# Side-chain changes in a minibinder against a Maricaulis Lrp/AsnC regulator

An arginine stands out among the mostly hydrophobic helix residues that adjoin a β-strand in the target, an Lrp/AsnC family transcriptional regulator from Maricaulis. Binding to this site has not been measured: every structure and outcome here is a computed prediction.

Target sequence: MRKLDQYDRSILRHLQRDGRMSIVDLAERVGLSKTPTQRRVKMLEDDGLIEHYAAVLDPASLGLNFCVWVMIRLGKHRRETVDEFLAAVAKNDAITECCLVTGGADYMLRVHARDIKDYRDFMMADLVNLPGVTEVTTHVVLDEPKTRSSLPLPTD

Starting binder: MTVRDQIRRALDENGIEYEESDDEDGAHAFRIPAGSRSVAALRADDEVSQAPVSLLDLFVDLASGPDYDAELTVRVDEDGKVVSQTLRVRRRPN

Modelled complex:
Amino acid sequence: MRKLDQYDRSILRHLQRDGRMSIVDLAERVGLSKTPTQRRVKMLEDDGLIEHYAAVLDPASLGLNFCVWVMIRLGKHRRETVDEFLAAVAKNDAITECCLVTGGADYMLRVHARDIKDYRDFMMADLVNLPGVTEVTTHVVLDEPKTRSSLPLPTD
Amino acid sequence: MTVRDQIRRALDENGIEYEESDDEDGAHAFRIPAGSRSVAALRADDEVSQAPVSLLDLFVDLASGPDYDAELTVRVDEDGKVVSQTLRVRRRPN
């Protein structure tokens, strides 16, 4: 991939905020004409720096009013058990993030549920039965004052 | 009445057996070991009348307030059976 210049960075900044921005509007904002803007966007996509476009949904509008971070500890398990755990996580739509982390827990999951009762049922039916799990620790998200952050763009 | 007294009362009124302990970090723990009482501690809204208290409900109430932090941990054995549930409560620092 070629080095990012000021126009590439401006393009990425605007698209991170509005992925549906038209090429015409984007060109105006970054100070280029339509053709070089479109070429640069295509290059950023072809190079894989823009991975894909997706809609970001409002959980409250979907009735998903209870959000938690879940700390998972796995016991001493073979690689196959870890693979089964990750596969089970991947197919569970209520689990929206999964990270291997340092510290006392092994994995950190983000879970969305309708309400506390829904989460209680999910925890006892799904989380405690994930392959290899020995501890499930729940941290309720009380507020999200900053969500969906644009990635910082490198300067020259 | 202290928050610990409130938790004790809620558990006692619902017939839930529990153990208490203090952590070195100043947290107080209420542990519900495996048995018939652990099922009752997780049940809420099973009846049309007043629902029994669950540790998750207590945890959410405490964690939502300004004075206390709380943590709910469920331990599971090798067969996937719940061994215990522990509610830890700690006073928030200023």

The 94-residue binder begins with its third strand paired with the target's strand and its third helix against target I116, Y119 and R120. All changes are to the binder, and residues numbered above 94 always belong to the target.

## Round 1: Q85F

Q85, on the binder's fourth strand, has no lasting target contact. Replacing it with phenylalanine is predicted to improve binding, and the change is kept. The ring makes no steady contact either, but binder L42 now meets M123, R43 meets M124, and D45 forms a salt bridge with K117. The benefit may come indirectly, through repacking of the binder.

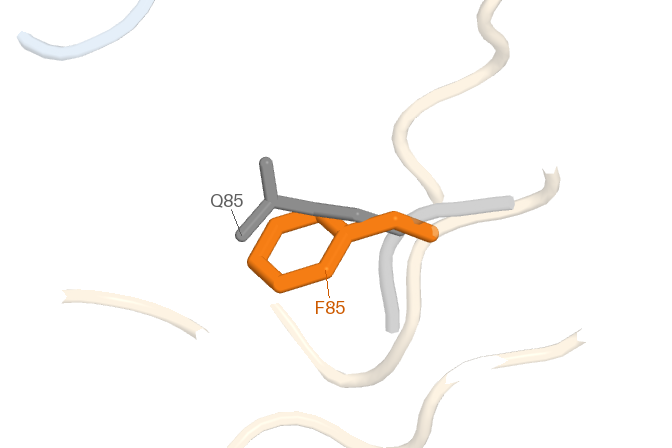
Q85F, with no target residue near enough to draw; close-ups show old side chains in gray, new ones in orange and target residues in blue. The close-ups each come from a single predicted structure, whose polar contacts are dashed; the discussion ignores those that don't recur across predictions.

## Round 2: D57E

This change lengthens D57, a third-helix residue that forms a salt bridge with target R120. Predicted binding stays level with the best design so far, and the change is dropped. E57 rests against I116 instead, suggesting that the salt bridge is dispensable or that the new contact offsets its loss.

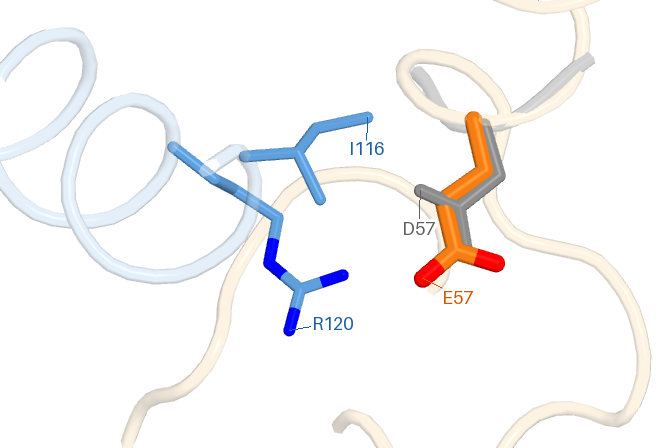
D57E with target I116 and R120.

## Round 3: S54G

S54, on the third helix, only grazes target R120. Glycine here is expected neither to help nor to hurt, so serine stays. The contact disappears and probably contributes little.

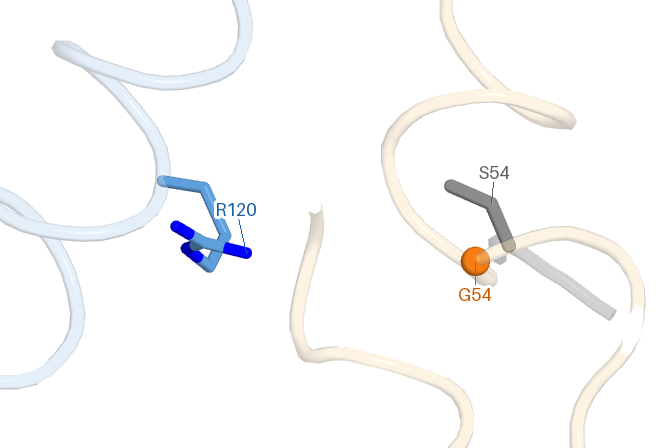
S54G with target R120.

## Round 4: A10F and D57E

A10, on the first helix and out of contact with the target, becomes phenylalanine, while D57, the partner of R120, again becomes glutamate. The predicted stability of the complex hardly moves, and neither change is kept. F10 does not engage the target, E57 again meets I116, and binder A44 loses a backbone hydrogen bond to R120 at no apparent net cost.

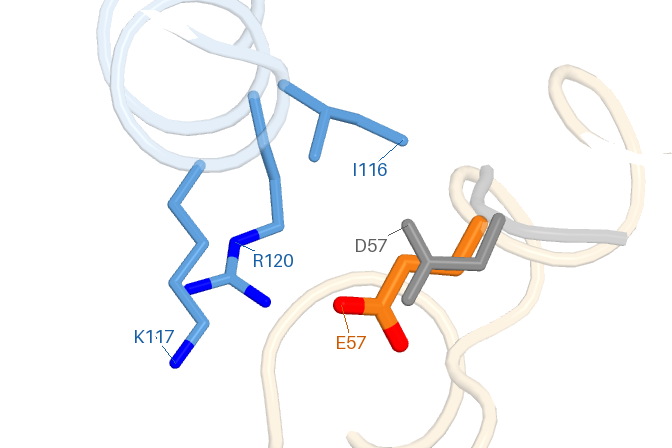
D57E with target I116, K117 and R120.

## Round 5: E71R, V76A and V82F

On the pairing strand, E71 touches target T137 and H139, and V76 touches V128 and T134. Loop residue V82 also meets V128. Changing them to arginine, alanine and phenylalanine is predicted to destabilize the complex severely, and the set is discarded.

A76 keeps its backbone hydrogen bond to T134 but loses its side-chain packing, R71 retains only H139, and F82 reaches M124 as well as V128. The D57–R120 salt bridge and T73's packing against E135 also go. Poorer packing along the strand is a plausible cause, though no change is isolated.

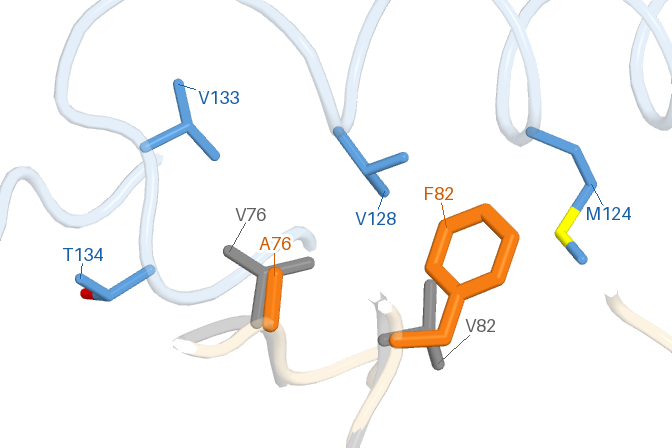
V76A and V82F with target M124, V128, V133 and T134.

## Round 6: D57Q, T73R and V76K

Glutamine replaces D57, which pairs with R120. Arginine replaces T73, which touches E135 and hydrogen-bonds to T137, and lysine replaces V76, beside V128 and T134. The variant is predicted to bind more weakly and is set aside.

R73 adds a salt bridge with E135, and K76 adds hydrogen bonds to the backbone of V128 and V133, while Q57 loses R120 and only brushes I116. The new polar bonds may not repay the cost of stripping water from charged groups, but any of the changes could be responsible.

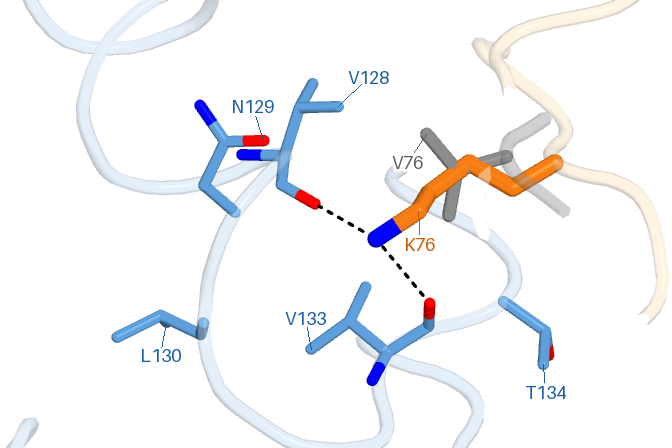
V76K with target V128, N129, L130, V133 and T134.

## Round 7: G35D, V53L and F59M

Loop residue G35 and third-helix residue V53 lack steady target contacts, whereas F59 lies against T138 and V140. Changing them to aspartate, leucine and methionine is predicted to stabilize the complex, and all three are carried forward.

M59 touches only T138, and D35 and L53 make no lasting contact. Binder L56 gains packing against Y119 and T138, while the D45–K117 salt bridge goes. The helix may settle better against the target, although no single change can be credited.

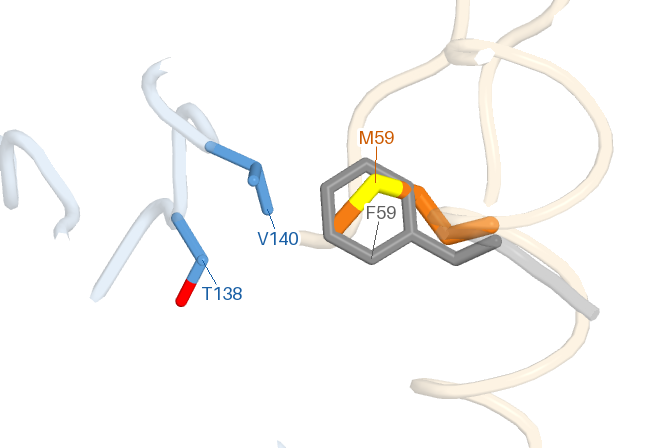
F59M with target T138 and V140.

## Round 8: L42Y, R43Q and V74Y

Tyrosines replace second-helix L42, which touches target M123 and M124, and pairing-strand V74, which touches M123 and V128. R43, in faint contact with R120, becomes glutamine. Together these are expected to hurt badly, and none is kept.

Y42 retains leucine's partners, and Q43 grazes R120 and M124. Y74 keeps the backbone hydrogen bond to V136, but its side chain trades V128 for V136, and L56 loses T138. One possible reason is that a ring is too bulky for position 74.

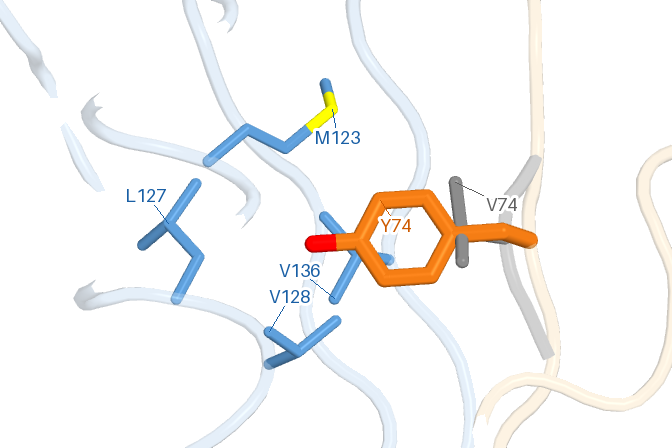
V74Y with target M123, L127, V128 and V136.

## Round 9: V60W and V74W

Tryptophan replaces both V60, on the third helix against I116, and V74, against M123 and V128. The pair is predicted to impair binding greatly, so both valines stay. W60 reaches I116, V140 and L142, W74 trades V128 for V136 as tyrosine does, and D57 loses I116. Crowding at position 74 would fit both rounds, though neither tests it alone.

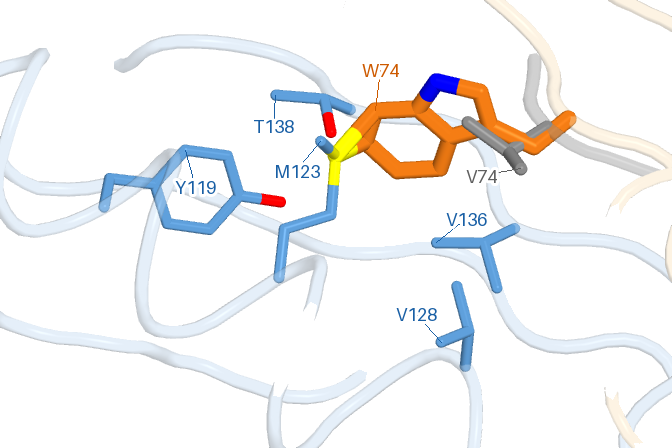
V74W with target Y119, M123, V128, V136 and T138.

## Round 10: V48P

Proline replaces V48, a loop residue with no lasting target contact. No real shift in binding is predicted, and valine is retained. P48 also stays off the target, which may explain the tolerance, although L56 loses its contact with T138.

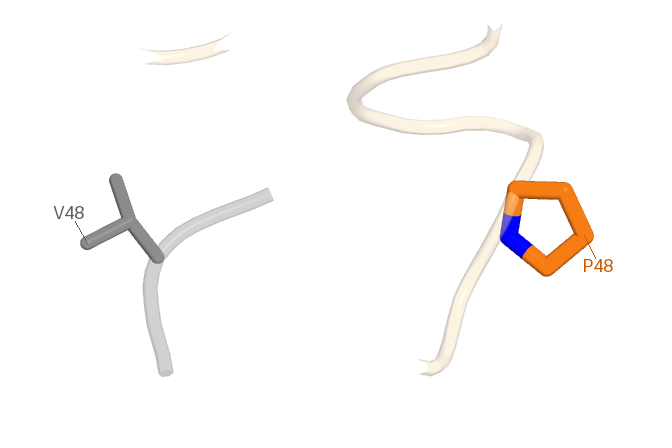
V48P, with the old binder overlaid on the new pose and no target residue in range.

## Round 11: L42Q, D45K and M59S

L42, against M123 and M124, becomes glutamine, and M59, against T138, becomes serine. Loop residue D45, now without a target partner, becomes lysine. The variant is predicted to bind about as tightly as the best design so far and is not adopted. None of the new side chains holds a target contact, but V60 gains V140 and F85 gains M124, which may compensate.

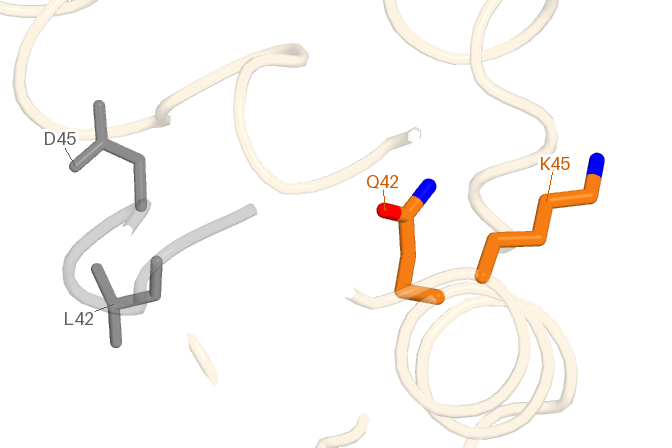
L42Q and D45K, with the old binder overlaid on the new pose and no target residue in range.

## Round 12: S21D, L56R and P66D

Arginine replaces L56, which nestles among target I116, Y119, R120 and T138. Aspartates replace binder S21, on the first strand, and binder P66, in a loop, neither of which contacts the target. The set is predicted to destabilize the complex greatly and is discarded. The variant cannot be placed reliably on the target, so its contacts are unknown. A charge in leucine's largely hydrophobic setting is a reasonable suspect.

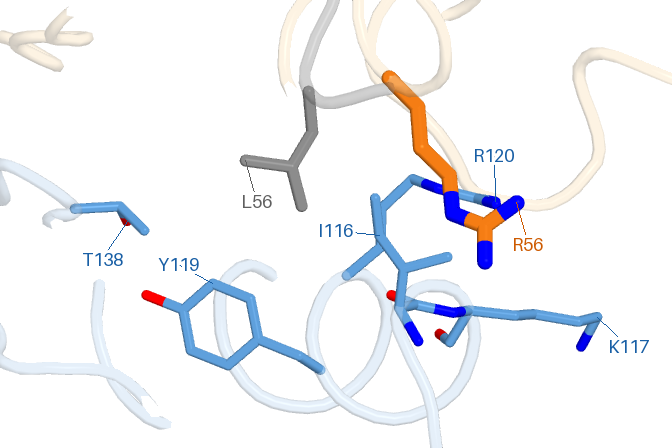
L56R, overlaid on the earlier design's pose, with target I116, K117, Y119, R120 and T138.

## Round 13: V3A, L56R and D57T

L56, among the same neighbors, again becomes arginine. D57, now against I116, becomes threonine, and first-helix V3, with no target contact, becomes alanine. Much weaker binding is predicted, and the best design so far stands.

R56 keeps only I116, while A3 and T57 make no steady contact. L42 also loses M123, and M59 loses T138. Because L56R is shared with round 12, it is the likeliest cause of both losses.

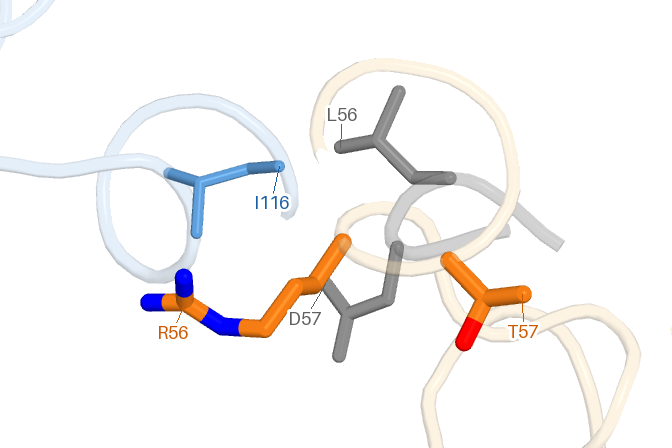
L56R and D57T with target I116, the old binder overlaid on the new pose.

## Round 14: R43K and V76K

Lysines replace R43, which grazes R120, and V76, which lies against V128 and T134. The pair is expected to make little difference and is not kept.

K76 preserves valine's contacts and again hydrogen-bonds to the backbone of V128 and V133, while K43 has no partner. Binder P52 gains M124 and L53 gains I116 and R120, as the L42–M123, L56–T138 and D57–I116 contacts lapse. Lysine's hydrocarbon stem may stand in for valine, which hints that the loss in round 6 involves D57Q or T73R.

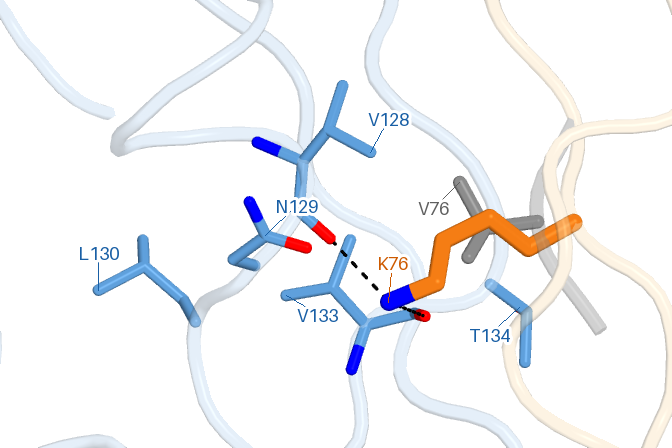
V76K with target V128, N129, L130, V133 and T134.

## Round 15: Q50E

Q50, a third-helix residue with no steady target contact, becomes glutamate. Predicted binding is essentially unchanged, so glutamine remains. E50 finds no partner either, and its charge probably faces solvent.

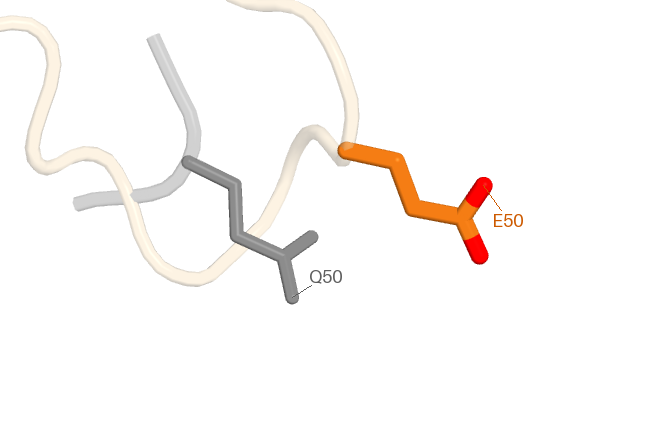
Q50E, with the old binder overlaid on the new pose and no target residue in range.

## Round 16: R43N and L62I

Asparagine replaces R43, lightly touching R120, and isoleucine replaces L62, a third-helix residue without target contact. This variant is predicted to bind more tightly and becomes the best design so far.

Neither new residue holds a target contact. However, P52 gains R120 and M124 and L53 gains I116, while the L42–M123, L56–T138 and D57–I116 contacts go. Removing a positive charge near R120 might help, but round 14 shows a similar rearrangement without benefit, so the contacts alone do not explain the gain.

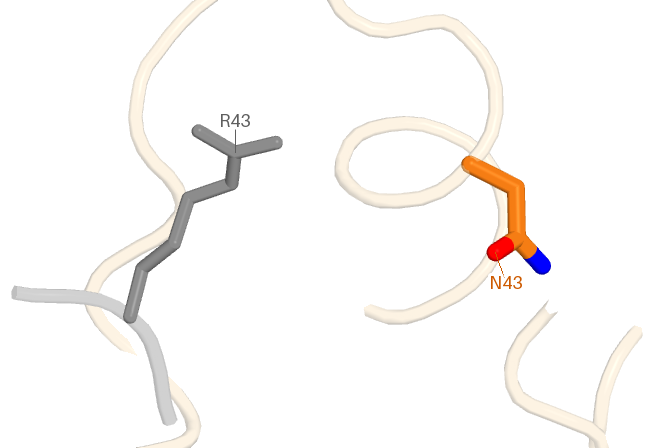
R43N, with the old binder overlaid on the new pose and no target residue in range.

## Round 17: L53Y and E71L

L53, now lying across I116, K117 and R120, becomes tyrosine, and E71, against T137 and H139, becomes leucine. The changes are predicted to impair binding and are dropped.

Y53 has no steady contact, and L71 keeps only H139. P52 loses R120 and M124, and V60 loses V140, although L42 regains M123 and both L42 and A44 form backbone hydrogen bonds to R120. A displaced third helix or the lost T137 contact could account for the result.

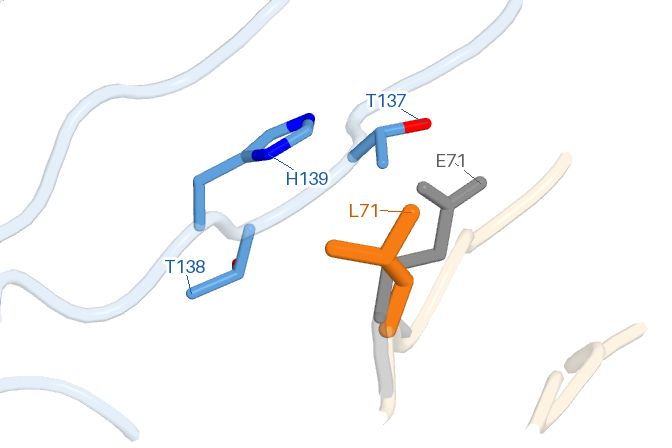
E71L with target T137, T138 and H139.

## Round 18: L53S and F85R

Serine replaces L53, against I116, K117 and R120, and arginine replaces F85, which now touches M124. The pair is expected to hurt substantially and is rejected.

S53 loses leucine's contacts, and R85 only skims M124. L42 and P52 both leave M124, and P52 also leaves R120, although S54 now hydrogen-bonds to R120 and L56 regains T138. Loss of hydrophobic cover on the target's helical surface is the likely reason, with each change's share unresolved.

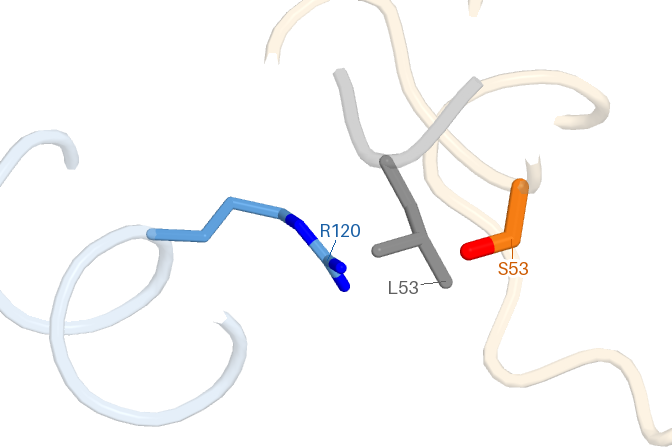
L53S with target R120, the old binder overlaid on the new pose.

## The final design and what the predictions favor

The best design overall comes from round 16. It carries G35D, R43N, V53L, F59M, L62I and Q85F, has a confidently modelled interface, and is predicted to bind far more tightly than the starting binder.

Final binder: MTVRDQIRRALDENGIEYEESDDEDGAHAFRIPADSRSVAALNADDEVSQAPLSLLDLMVDIASGPDYDAELTVRVDEDGKVVSFTLRVRRRPN

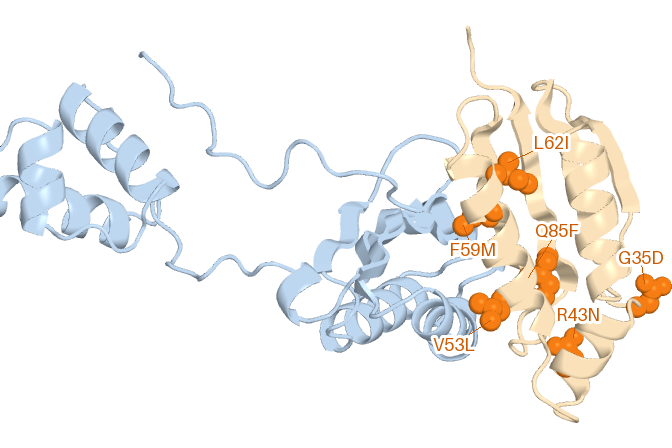
The final complex, with the target in pale blue, the binder in pale orange and side chains that differ from the start as orange spheres.

The predictions favor a binder strand that pairs with the target's, with backbone hydrogen bonds from L72, V74 and V76 to T138, V136 and T134, respectively. Position 74 appears to suit a compact hydrophobic side chain against M123 and V128, and position 76 one long enough to reach V128. Polar residues complete the strand: E71 meets T137 and H139, T73 hydrogen-bonds to T137, and R75 forms a salt bridge with E135.

They also favor a hydrophobic helix face, with leucines at 53 and 56 covering the region around I116 and R120. M59 and V60 extend this face over target T138, V140 and F66, while L42, P52 and F85 gather around M124. Positions 42 and 59 tolerate polar residues in the one combination tried, and a salt bridge to R120 appears unnecessary.

The changes to avoid, each inferred from combined changes, are arginine at 56, large aromatics at 74, alanine at 76, serine or tyrosine at 53, and arginine at 85. Both variants that replace E71 are also predicted to bind more weakly. Overall, the predictions favor preserving close hydrophobic packing beside the paired strands over adding bulk or salt bridges.